# Mutating an antibody Fv against Plasmodium ovale acyl-CoA binding protein

The target is the putative acyl-CoA binding protein of Plasmodium ovale.

Target sequence: MNMTDLFDKCVQFINHLPKTEMMSVENKLLLYKYFKQGTIGKCNIVAPSMFRFEERKKYEAWKSIENLSKEEAKKKYVETVSSIYPNWNKEK

Starting Fv, with heavy (HC) and light (LC) chains each numbered sequentially: VH: QVQLQESGPGLVKPSQTLSLTCTVSGDTDGIYLWNWIRQPPGKGLEYIGYISYTGSIYYNPSLKSRVTISRDTSKNQFSLKLSSVTAADTAVYYCASNPGTYWGQGTLVTVSS VL: DVVMTQTPLSLPVTLGQPASISCKSSQSLLGSNGYNYLNWFQQRPGQSPKRLISLASNRDSGVPDRFSGSGSGTDFTLKISRVEAEDVGVYYCWQSFDDPLTFGQGTKLEIK

The predicted pose of the binder on its target:
């Protein structure tokens, strides 16, 4: 399975987590930034106002890794999910 | 709880610099923005600017050339300087945290010759 | 700049009756996270503003439950279910979506 196929499977696992699943703010930011960098690449949004604290933190996280390649970001996304959910890929 | 208190001269002569300090006390863990806001007598609120937890600064364009905001984290204080004041700068000046979670009491600054 | 328009500007109310204040913004205040960056403030005579509501509908700690906020996008409402004498003052909406922050003109609530 290539990195893109593995990444896509990993994203599907996260998207199908029950709404009651409690993930830390730190881990949510890690997944957000690697997802955006892996799918879009270099941060392409206008910086949100500092008053929009949650959105600003997301912007800053993505902007901080804008120099990672899409492939590196996809790998980091999968590594992060594997750290949080060691068994995520064992359903098959 | 958080308390904010403005301090500085209440009377400033035209063309001089208005200088205010806000002292922050209490549990500041949730504060990510330190704001200055003013209210001319009988009028509504006008946003002046902020300094953020990263040190980023924003000034309302209407005041940008005349305003300086700074923060001294060792003293839990942040400051406003407004240069070249006129009677139009007469207002109650407030410091506030975040989008107004906590406010100081306000301090009236009168610009009069 | 985001223009905030409040209606009414003057709101006389009989004690114990409901009150409603409308706030419209010239641009959507809805963030990518699904939150609306609209705040409601009360300024009692001679006092500094006090926040009642954040994120359009979240009542601040210590604010009586007779105060509620609703709305999304560009249209927001502050409701007081039963007005009390202590509610006299000026109410402001305040958008925290874009810089510079901008306020509504204020609604003066009075007991008639």
């Amino acid at each position: 399975m290539n990195m893109t196929d593995l990444f896509d499977k990993c994203v599907q696992f996260i998207n199908h987590l029950p709404k009651t699943e409690m993930m830390s703010v730190e881990n949510k930011l890690l997944l957000y930034k690697y997802f955006k960098q892996g799918t879009i690449g270099k941060c392409n949004i206008v910086a949100p106002s500092m008053f929009r604290f949650e959105e600003r933190k997301k912007y800053e996280a993505w902007k901080s890794i804008e120099n990672l390649s899409k492939e590196e970001a996809k790998k980091k996304y999968v590594e992060t999910v594997s750290s949080i959910y060691p068994n995520w890929n064992k359903e098959k | 709880q958080v308390q904010l208190q403005e301090s500085g001269p209440g009377l400033v002569k035209p063309s001089q610099t208005l200088s205010l300090t806000c002292t922050v006390s209490g549990d500041t863990d949730g504060i990510y923005l330190w704001n200055w806001i003013r209210q001319p007598p009988g009028k509504g609120l006008e946003y002046i600017g902020y300094i953020s937890y990263t040190g980023s600064i924003y000034y309302n364009p209407s005041l940008k050339s005349r305003v300086t905001i700074s923060r001294d984290t060792s003293k839990n204080q942040f400051s406003l300087k407004l240069s070249s004041v006129t009677a139009a700068d007469t207002a109650v000046y407030y410091c506030a945290s975040n989008p107004g979670t906590y406010w100081g009491q306000g301090t009236l600054v009168t610009v009069s010759s | 700049d985001v223009v905030m328009t409040q209606t009414p500007l003057s709101l006389p109310v009989t004690l114990g009756q409901p009150a409603s204040i409308s706030c419209k913004s010239s641009q959507s205040l809805l963030g990518s996270n699904g939150y609306n960056y609209l705040n409601w403030f009360q300024q009692r005579p001679g006092q500094s503003p006090k926040r009642l509501i954040s994120l359009a509908s979240n009542r601040d700690s210590g604010v009586p439950d007779r105060f509620s906020g609703s709305g999304s996008g560009t249209d927001f409402t502050l409701k007081i279910s039963r007005v009390e004498a202590e509610d006299v003052g000026v109410y402001y909406c305040w958008q925290s979506f874009d810089d510079p922050l901008t306020f509504g003109q204020g609604t003066k609530l009075e007991i008639k």

All structures and binding outcomes here are computed predictions, untested by experiment.

## HC Y32W

HC Y32W, in CDR-H1, is predicted to bind better than the starting design. The tyrosine rests against target F53. Tryptophan keeps that contact and adds a hydrogen bond to the backbone of target M50, while HC Y53 gains one to target K57. The indole probably suits this spot because it offers both an aromatic face and a donor. This mutant becomes the current lead.

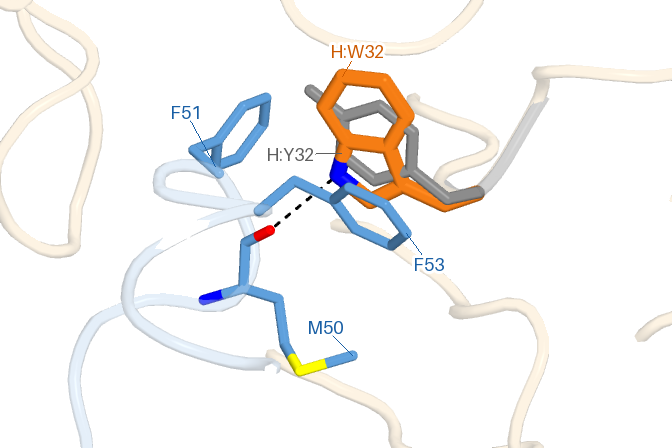
HC Y32W with target M50, F51 and F53, showing the old side chain in gray, the new one in orange and target residues in blue. Only one of the repeated predictions is pictured each time, with dashes for its possible hydrogen bonds; the text follows the consensus of the predictions, so the two can differ.

## LC S96V

LC S96V, in CDR-L3, is expected to hurt and is dropped. Both serine and valine contact target F51, and LC W94 now joins them, so the contacts do not explain the loss.

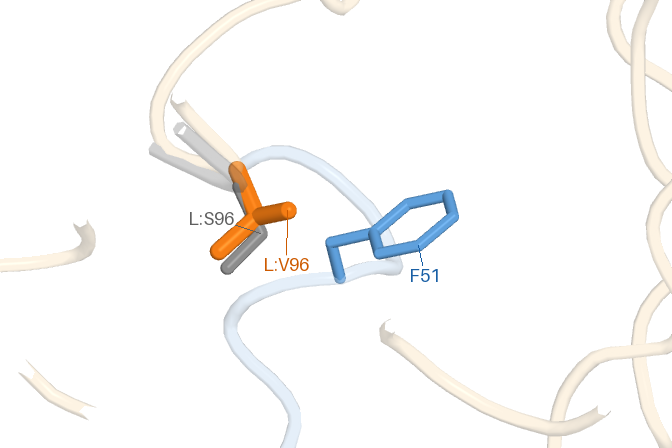
LC S96V beside target F51.

## LC G31N

With LC G31N in CDR-L1, predicted binding is far weaker. The glycine only grazes target E55, and the mutant yields no reliable pose. The loop may need glycine's backbone freedom, or may lack room for a side chain.

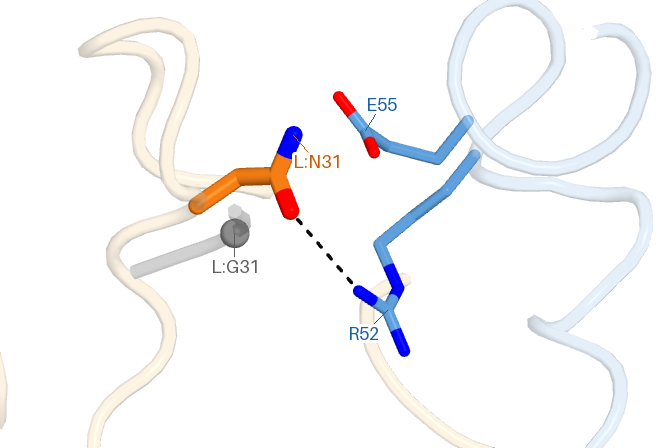
LC G31N near target R52 and E55.

## LC G31K

LC G31K is far inferior to the current lead by the score. Lysine could in principle pair with target E55, yet the complex cannot be modelled confidently. Losses with both a neutral and a positive side chain suggest a constraint of space or backbone shape. Glycine stays.

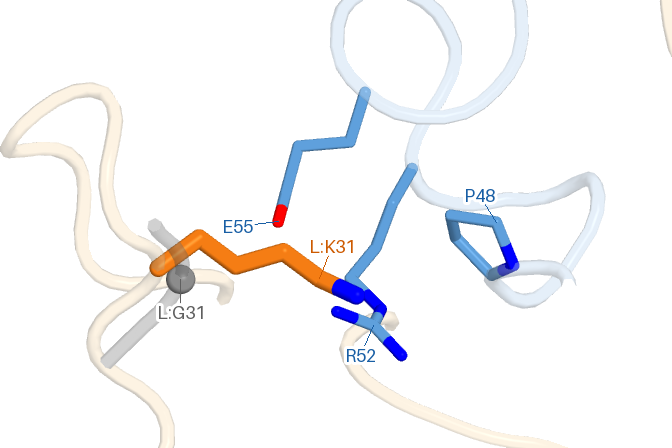
LC G31K laid onto the earlier design's pose, with target P48, R52 and E55.

## HC P99A and LC N33D

Together, HC P99A and LC N33D are predicted to destabilize the complex greatly. In the current lead, the CDR-H3 proline lies against target F51, while LC N33 hydrogen-bonds to target E54 and touches E55. The mutant has no dependable pose. An aspartate beside two glutamates is plausibly repelled, but that cannot be separated from losing the proline.

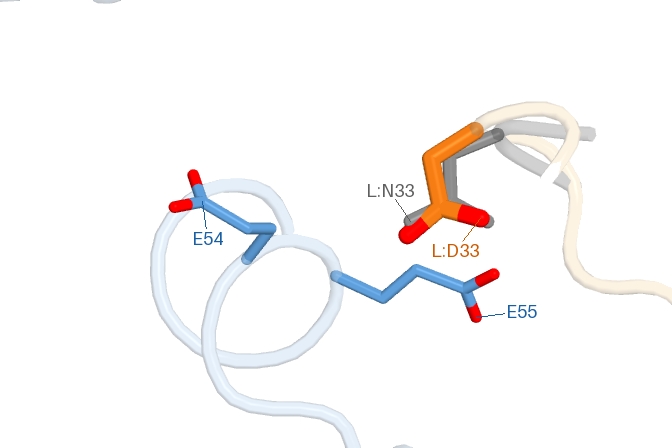
LC N33D with target E54 and E55.

## HC Y53K and LC Y35K

The combination of HC Y53K and LC Y35K is predicted to stabilize the complex. In CDR-H2, HC Y53 contacts target M50 and F53 and hydrogen-bonds to K57 and E60, whereas the lysine holds no lasting contact. In CDR-L1, LC K35 forms a salt bridge with target E54, which the tyrosine scarcely reached. LC Y37 loses its packing against target E55. The new charge pair may outweigh these losses, and both mutations enter the current lead.

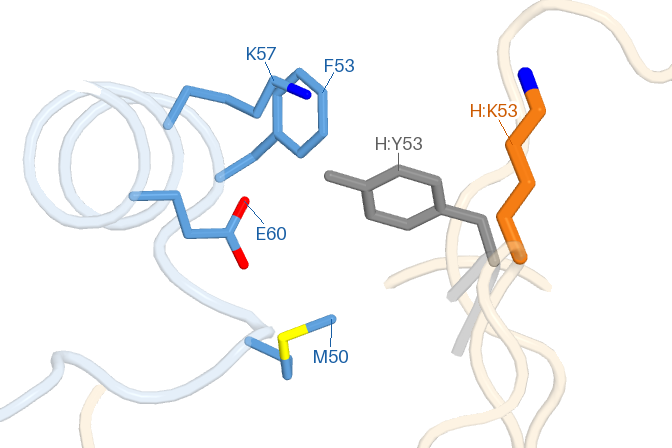
HC Y53K with target M50, F53, K57 and E60.

## HC W32V and LC S32R

The mutant carrying HC W32V and LC S32R is predicted to bind worse. Valine still touches target F53, as HC L33, N98 and P99 now do, but the hydrogen bond to the target M50 backbone is gone. Arginine keeps the backbone bond to target E55 while losing the one from serine's hydroxyl. Either missing bond could be responsible, and neither mutation is kept.

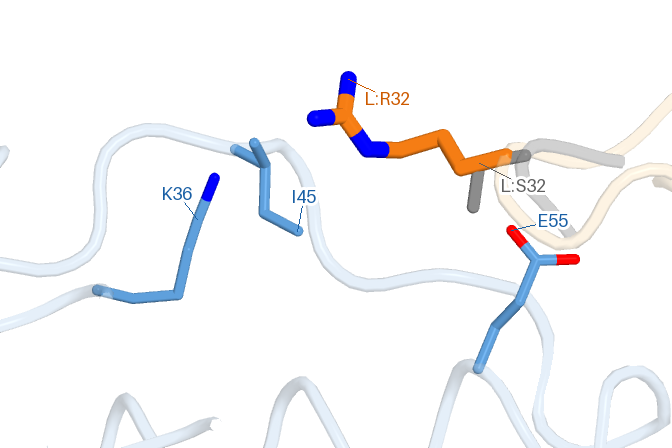
LC S32R with target K36, I45 and E55.

## HC S52N and LC K35Y

Pairing HC S52N with the reversion LC K35Y is expected to hurt badly. HC residue 52, in CDR-H2, only brushes target M50 before and after. The reversion removes the salt bridge to target E54, although LC Y37 regains its packing against target E55. This supports the importance of the salt bridge, though the asparagine may carry its own cost.

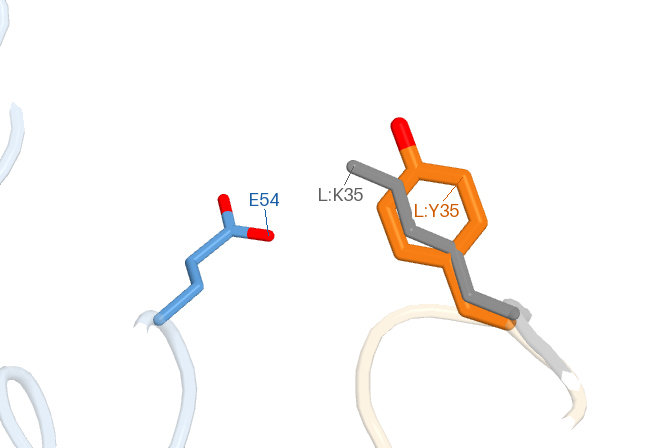
LC K35Y beside target E54.

## LC Y37D and LC D99E

Predicted binding is much weaker with LC Y37D and LC D99E. The CDR-L1 tyrosine lies against target R52 and hydrogen-bonds to E55. Aspartate keeps the former contact but puts a negative charge next to that glutamate. In CDR-L3, LC E99 retains the bond to target S49, adds packing against S49 and F51, and bonds to the M50 backbone. Meanwhile HC N35 and P99 lose target F51. Repulsion plausibly outweighs the added contacts.

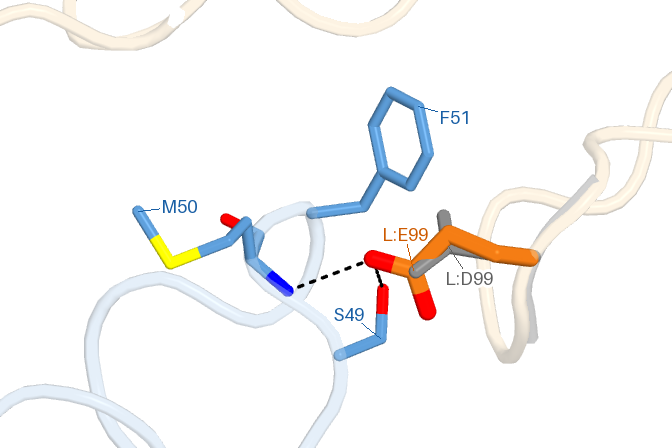
LC D99E with target S49, M50 and F51.

## HC L33D

HC L33D, in CDR-H1, is predicted to bind far worse. Leucine sits against target M50 and F51, and no trustworthy pose emerges with aspartate. Burying a carboxylate against two nonpolar side chains is probably too costly.

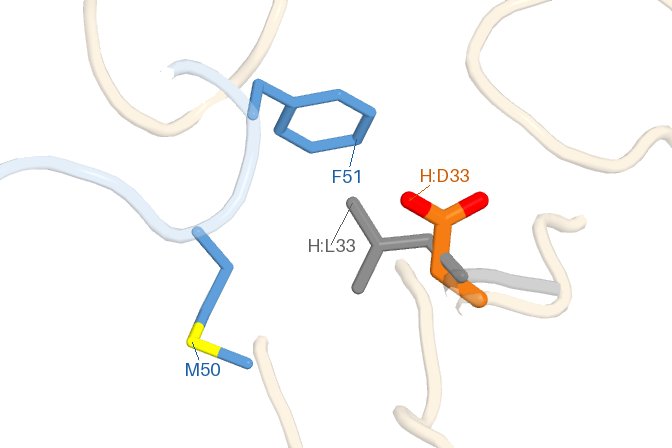
HC L33D laid onto the earlier design's pose, with target M50 and F51.

## HC Y50R and LC K35Y

By the score, HC Y50R with LC K35Y is far inferior, and its binding geometry is uncertain. One mutation replaces a CDR-H2 ring that contacts target M50 and F51 with a charged group. The other removes the lysine paired with target E54. Both mutants containing this reversion fare very poorly, so the arginine's share is unknown.

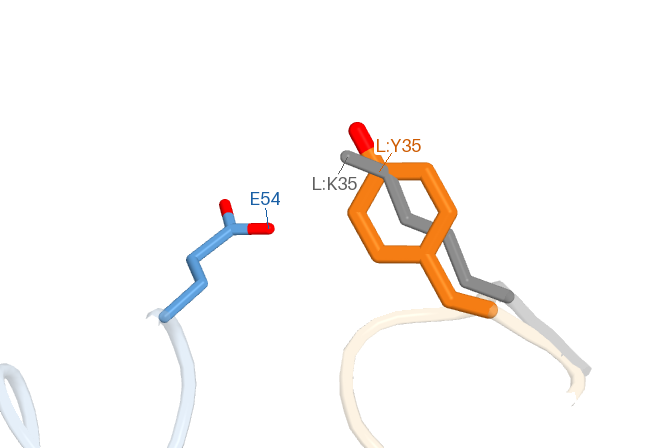
LC K35Y laid onto the earlier design's pose, beside target E54.

## LC Y37D

On its own, LC Y37D is predicted to destabilize the complex severely. No convincing pose remains, and the damage evidently does not require LC D99E. The likely cause is trading a ring against target R52, and a hydrogen bond to target E55, for a charge that repels E55.

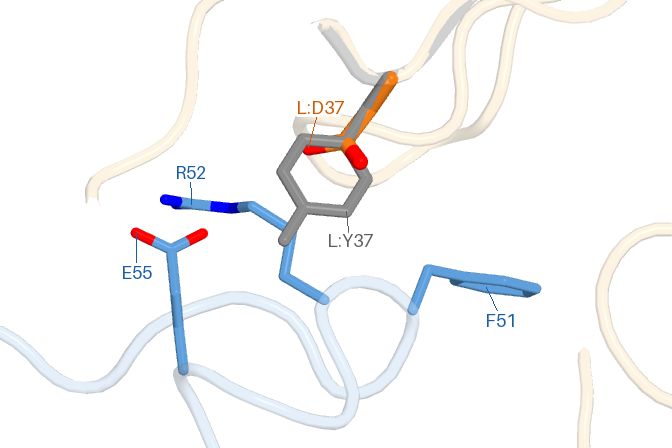
LC Y37D laid onto the earlier design's pose, with target F51, R52 and E55.

## LC S32G and LC D99A

LC S32G with LC D99A leaves predicted binding about the same. Glycine keeps only the backbone bond to target E55, and alanine exchanges the bond to target S49 for contact with F51. Elsewhere, LC D98 gains a salt bridge to target R52, LC F97 a backbone bond to target S49, and LC Y37 packing against target E55. HC N35, HC P99 and LC S96 all lose target F51. Gains and losses seem to cancel, and the current lead stands.

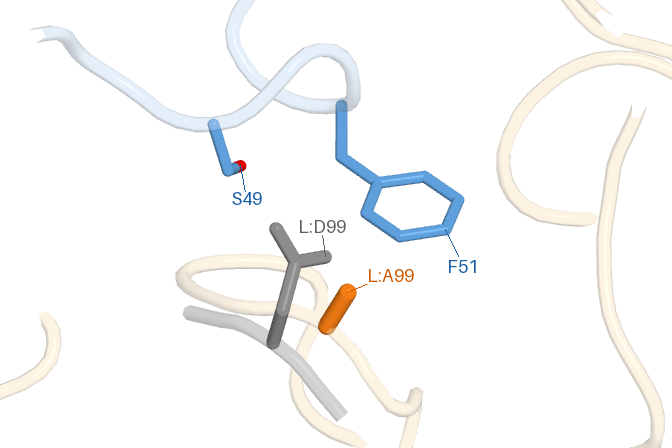
LC D99A with target S49 and F51.

## LC F97N

LC F97N, in CDR-L3, is expected to hurt greatly. Phenylalanine holds target R52 through packing and a backbone hydrogen bond, and the mutant cannot be placed with confidence. Since asparagine could still offer the backbone bond, the ring is probably what matters.

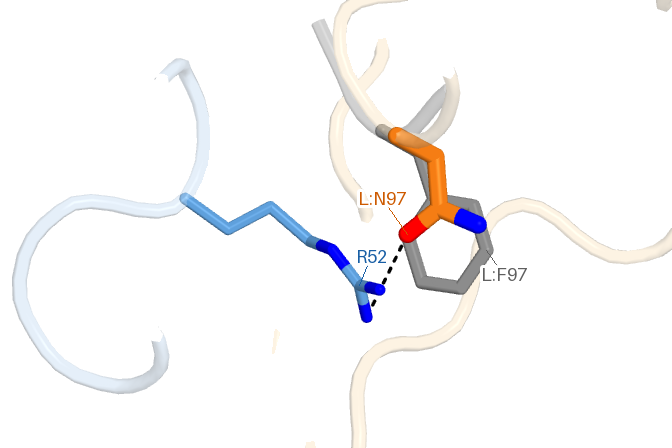
LC F97N beside target R52.

## HC N35W and HC S52F

Introducing HC N35W and HC S52F makes predicted binding far weaker. The CDR-H1 tryptophan contacts target F51, as asparagine did, and phenylalanine reaches target R56 where serine only skimmed M50. However, HC W32 loses its bond to the target M50 backbone, and framework HC Y47 loses target F51. Bulk at one or both sites may displace these contacts.

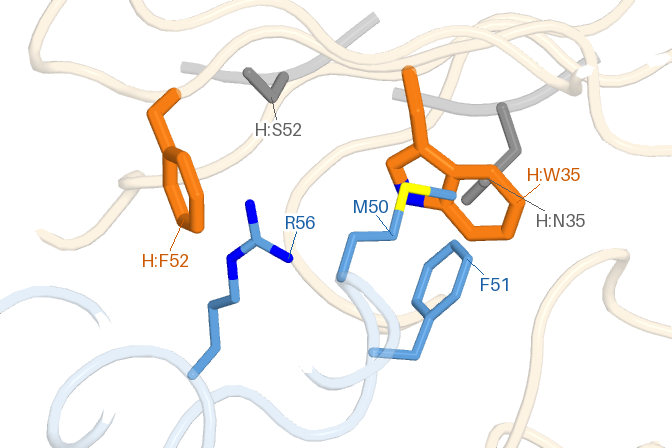
HC S52F and HC N35W with target M50, F51 and R56.

## LC S96G and LC L101Y

The CDR-L3 pair LC S96G and LC L101Y is inferior by the score. Both original residues contact target F51. Glycine hardly reaches the target, while tyrosine touches target S49 and F51. LC W94 picks up target F51 and LC Y37 packs against target E55, but LC D99 loses its bond to target S49. The larger ring may crowd this corner, or glycine may leave a gap.

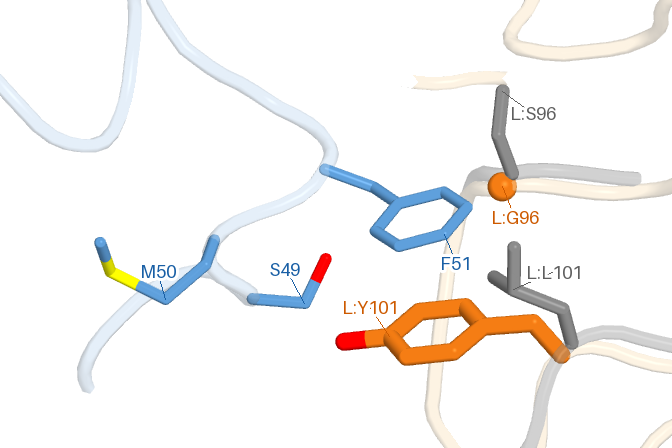
LC L101Y and LC S96G with target S49, M50 and F51.

## LC S96T and LC L101A

At the same positions, LC S96T and LC L101A are superior by the score. Both residues still contact target F51, now joined by LC W94. HC S56 gains contact with target M50, LC Y37 packs against target E55, and LC D99 keeps its bond to target S49. Threonine retains the hydroxyl that valine and glycine lacked, and alanine may give target F51 room to settle, though neither mutation is tested alone. Both enter the current lead.

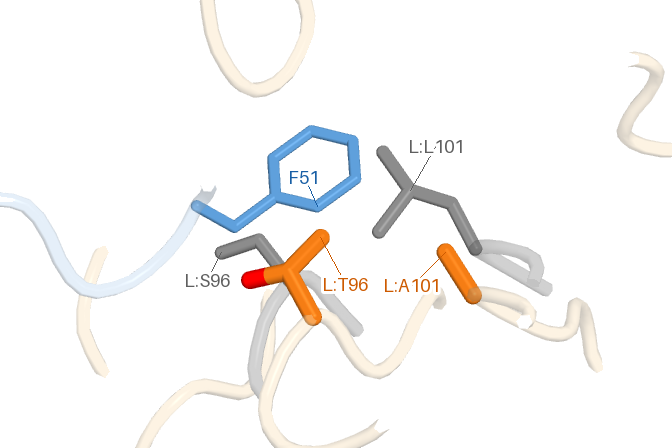
LC S96T and LC L101A around target F51.

## The design with HC Y32W, HC Y53K, LC Y35K, LC S96T and LC L101A

This last lead is the best overall. It is predicted to bind far better than the starting Fv, with moderate confidence in the modelled interface.

Final sequence: VH: QVQLQESGPGLVKPSQTLSLTCTVSGDTDGIWLWNWIRQPPGKGLEYIGYISKTGSIYYNPSLKSRVTISRDTSKNQFSLKLSSVTAADTAVYYCASNPGTYWGQGTLVTVSS VL: DVVMTQTPLSLPVTLGQPASISCKSSQSLLGSNGKNYLNWFQQRPGQSPKRLISLASNRDSGVPDRFSGSGSGTDFTLKISRVEAEDVGVYYCWQTFDDPATFGQGTKLEIK

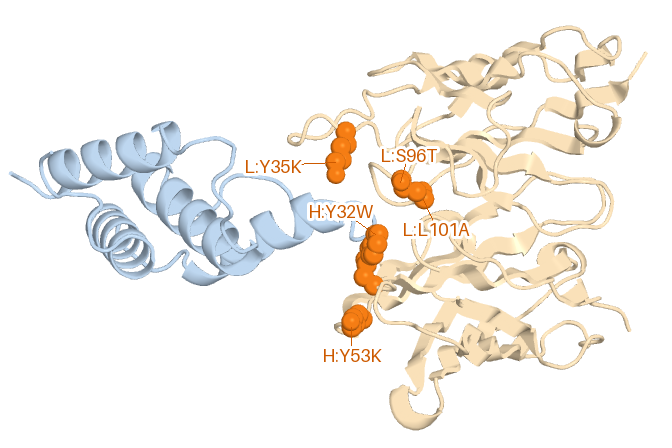
The whole final complex, with the target in pale blue, the binder in pale orange and side chains that differ from the start as orange spheres.

The predictions favor a largely uncharged cradle for target M50 and F51, built from HC L33, N35, Y47, Y50 and P99 with LC W94, T96 and A101. At HC 32 they favor tryptophan, which both covers target F53 and bonds to the M50 backbone. Target R52 is best served by the aromatic rings of LC Y37 and F97. For the acidic target residues E54 and E55, the preferred partners are the positive LC K35 and the hydrogen-bonding LC S32, N33 and Y37, with glycine kept at LC 31.

The same predictions argue against acidic residues facing those glutamates, charge against target M50 and F51, and large aromatics at HC 35 and 52 together. The contacts of HC Y53, and the side-chain bonds of LC S32 and D99, appear expendable when other interactions compensate.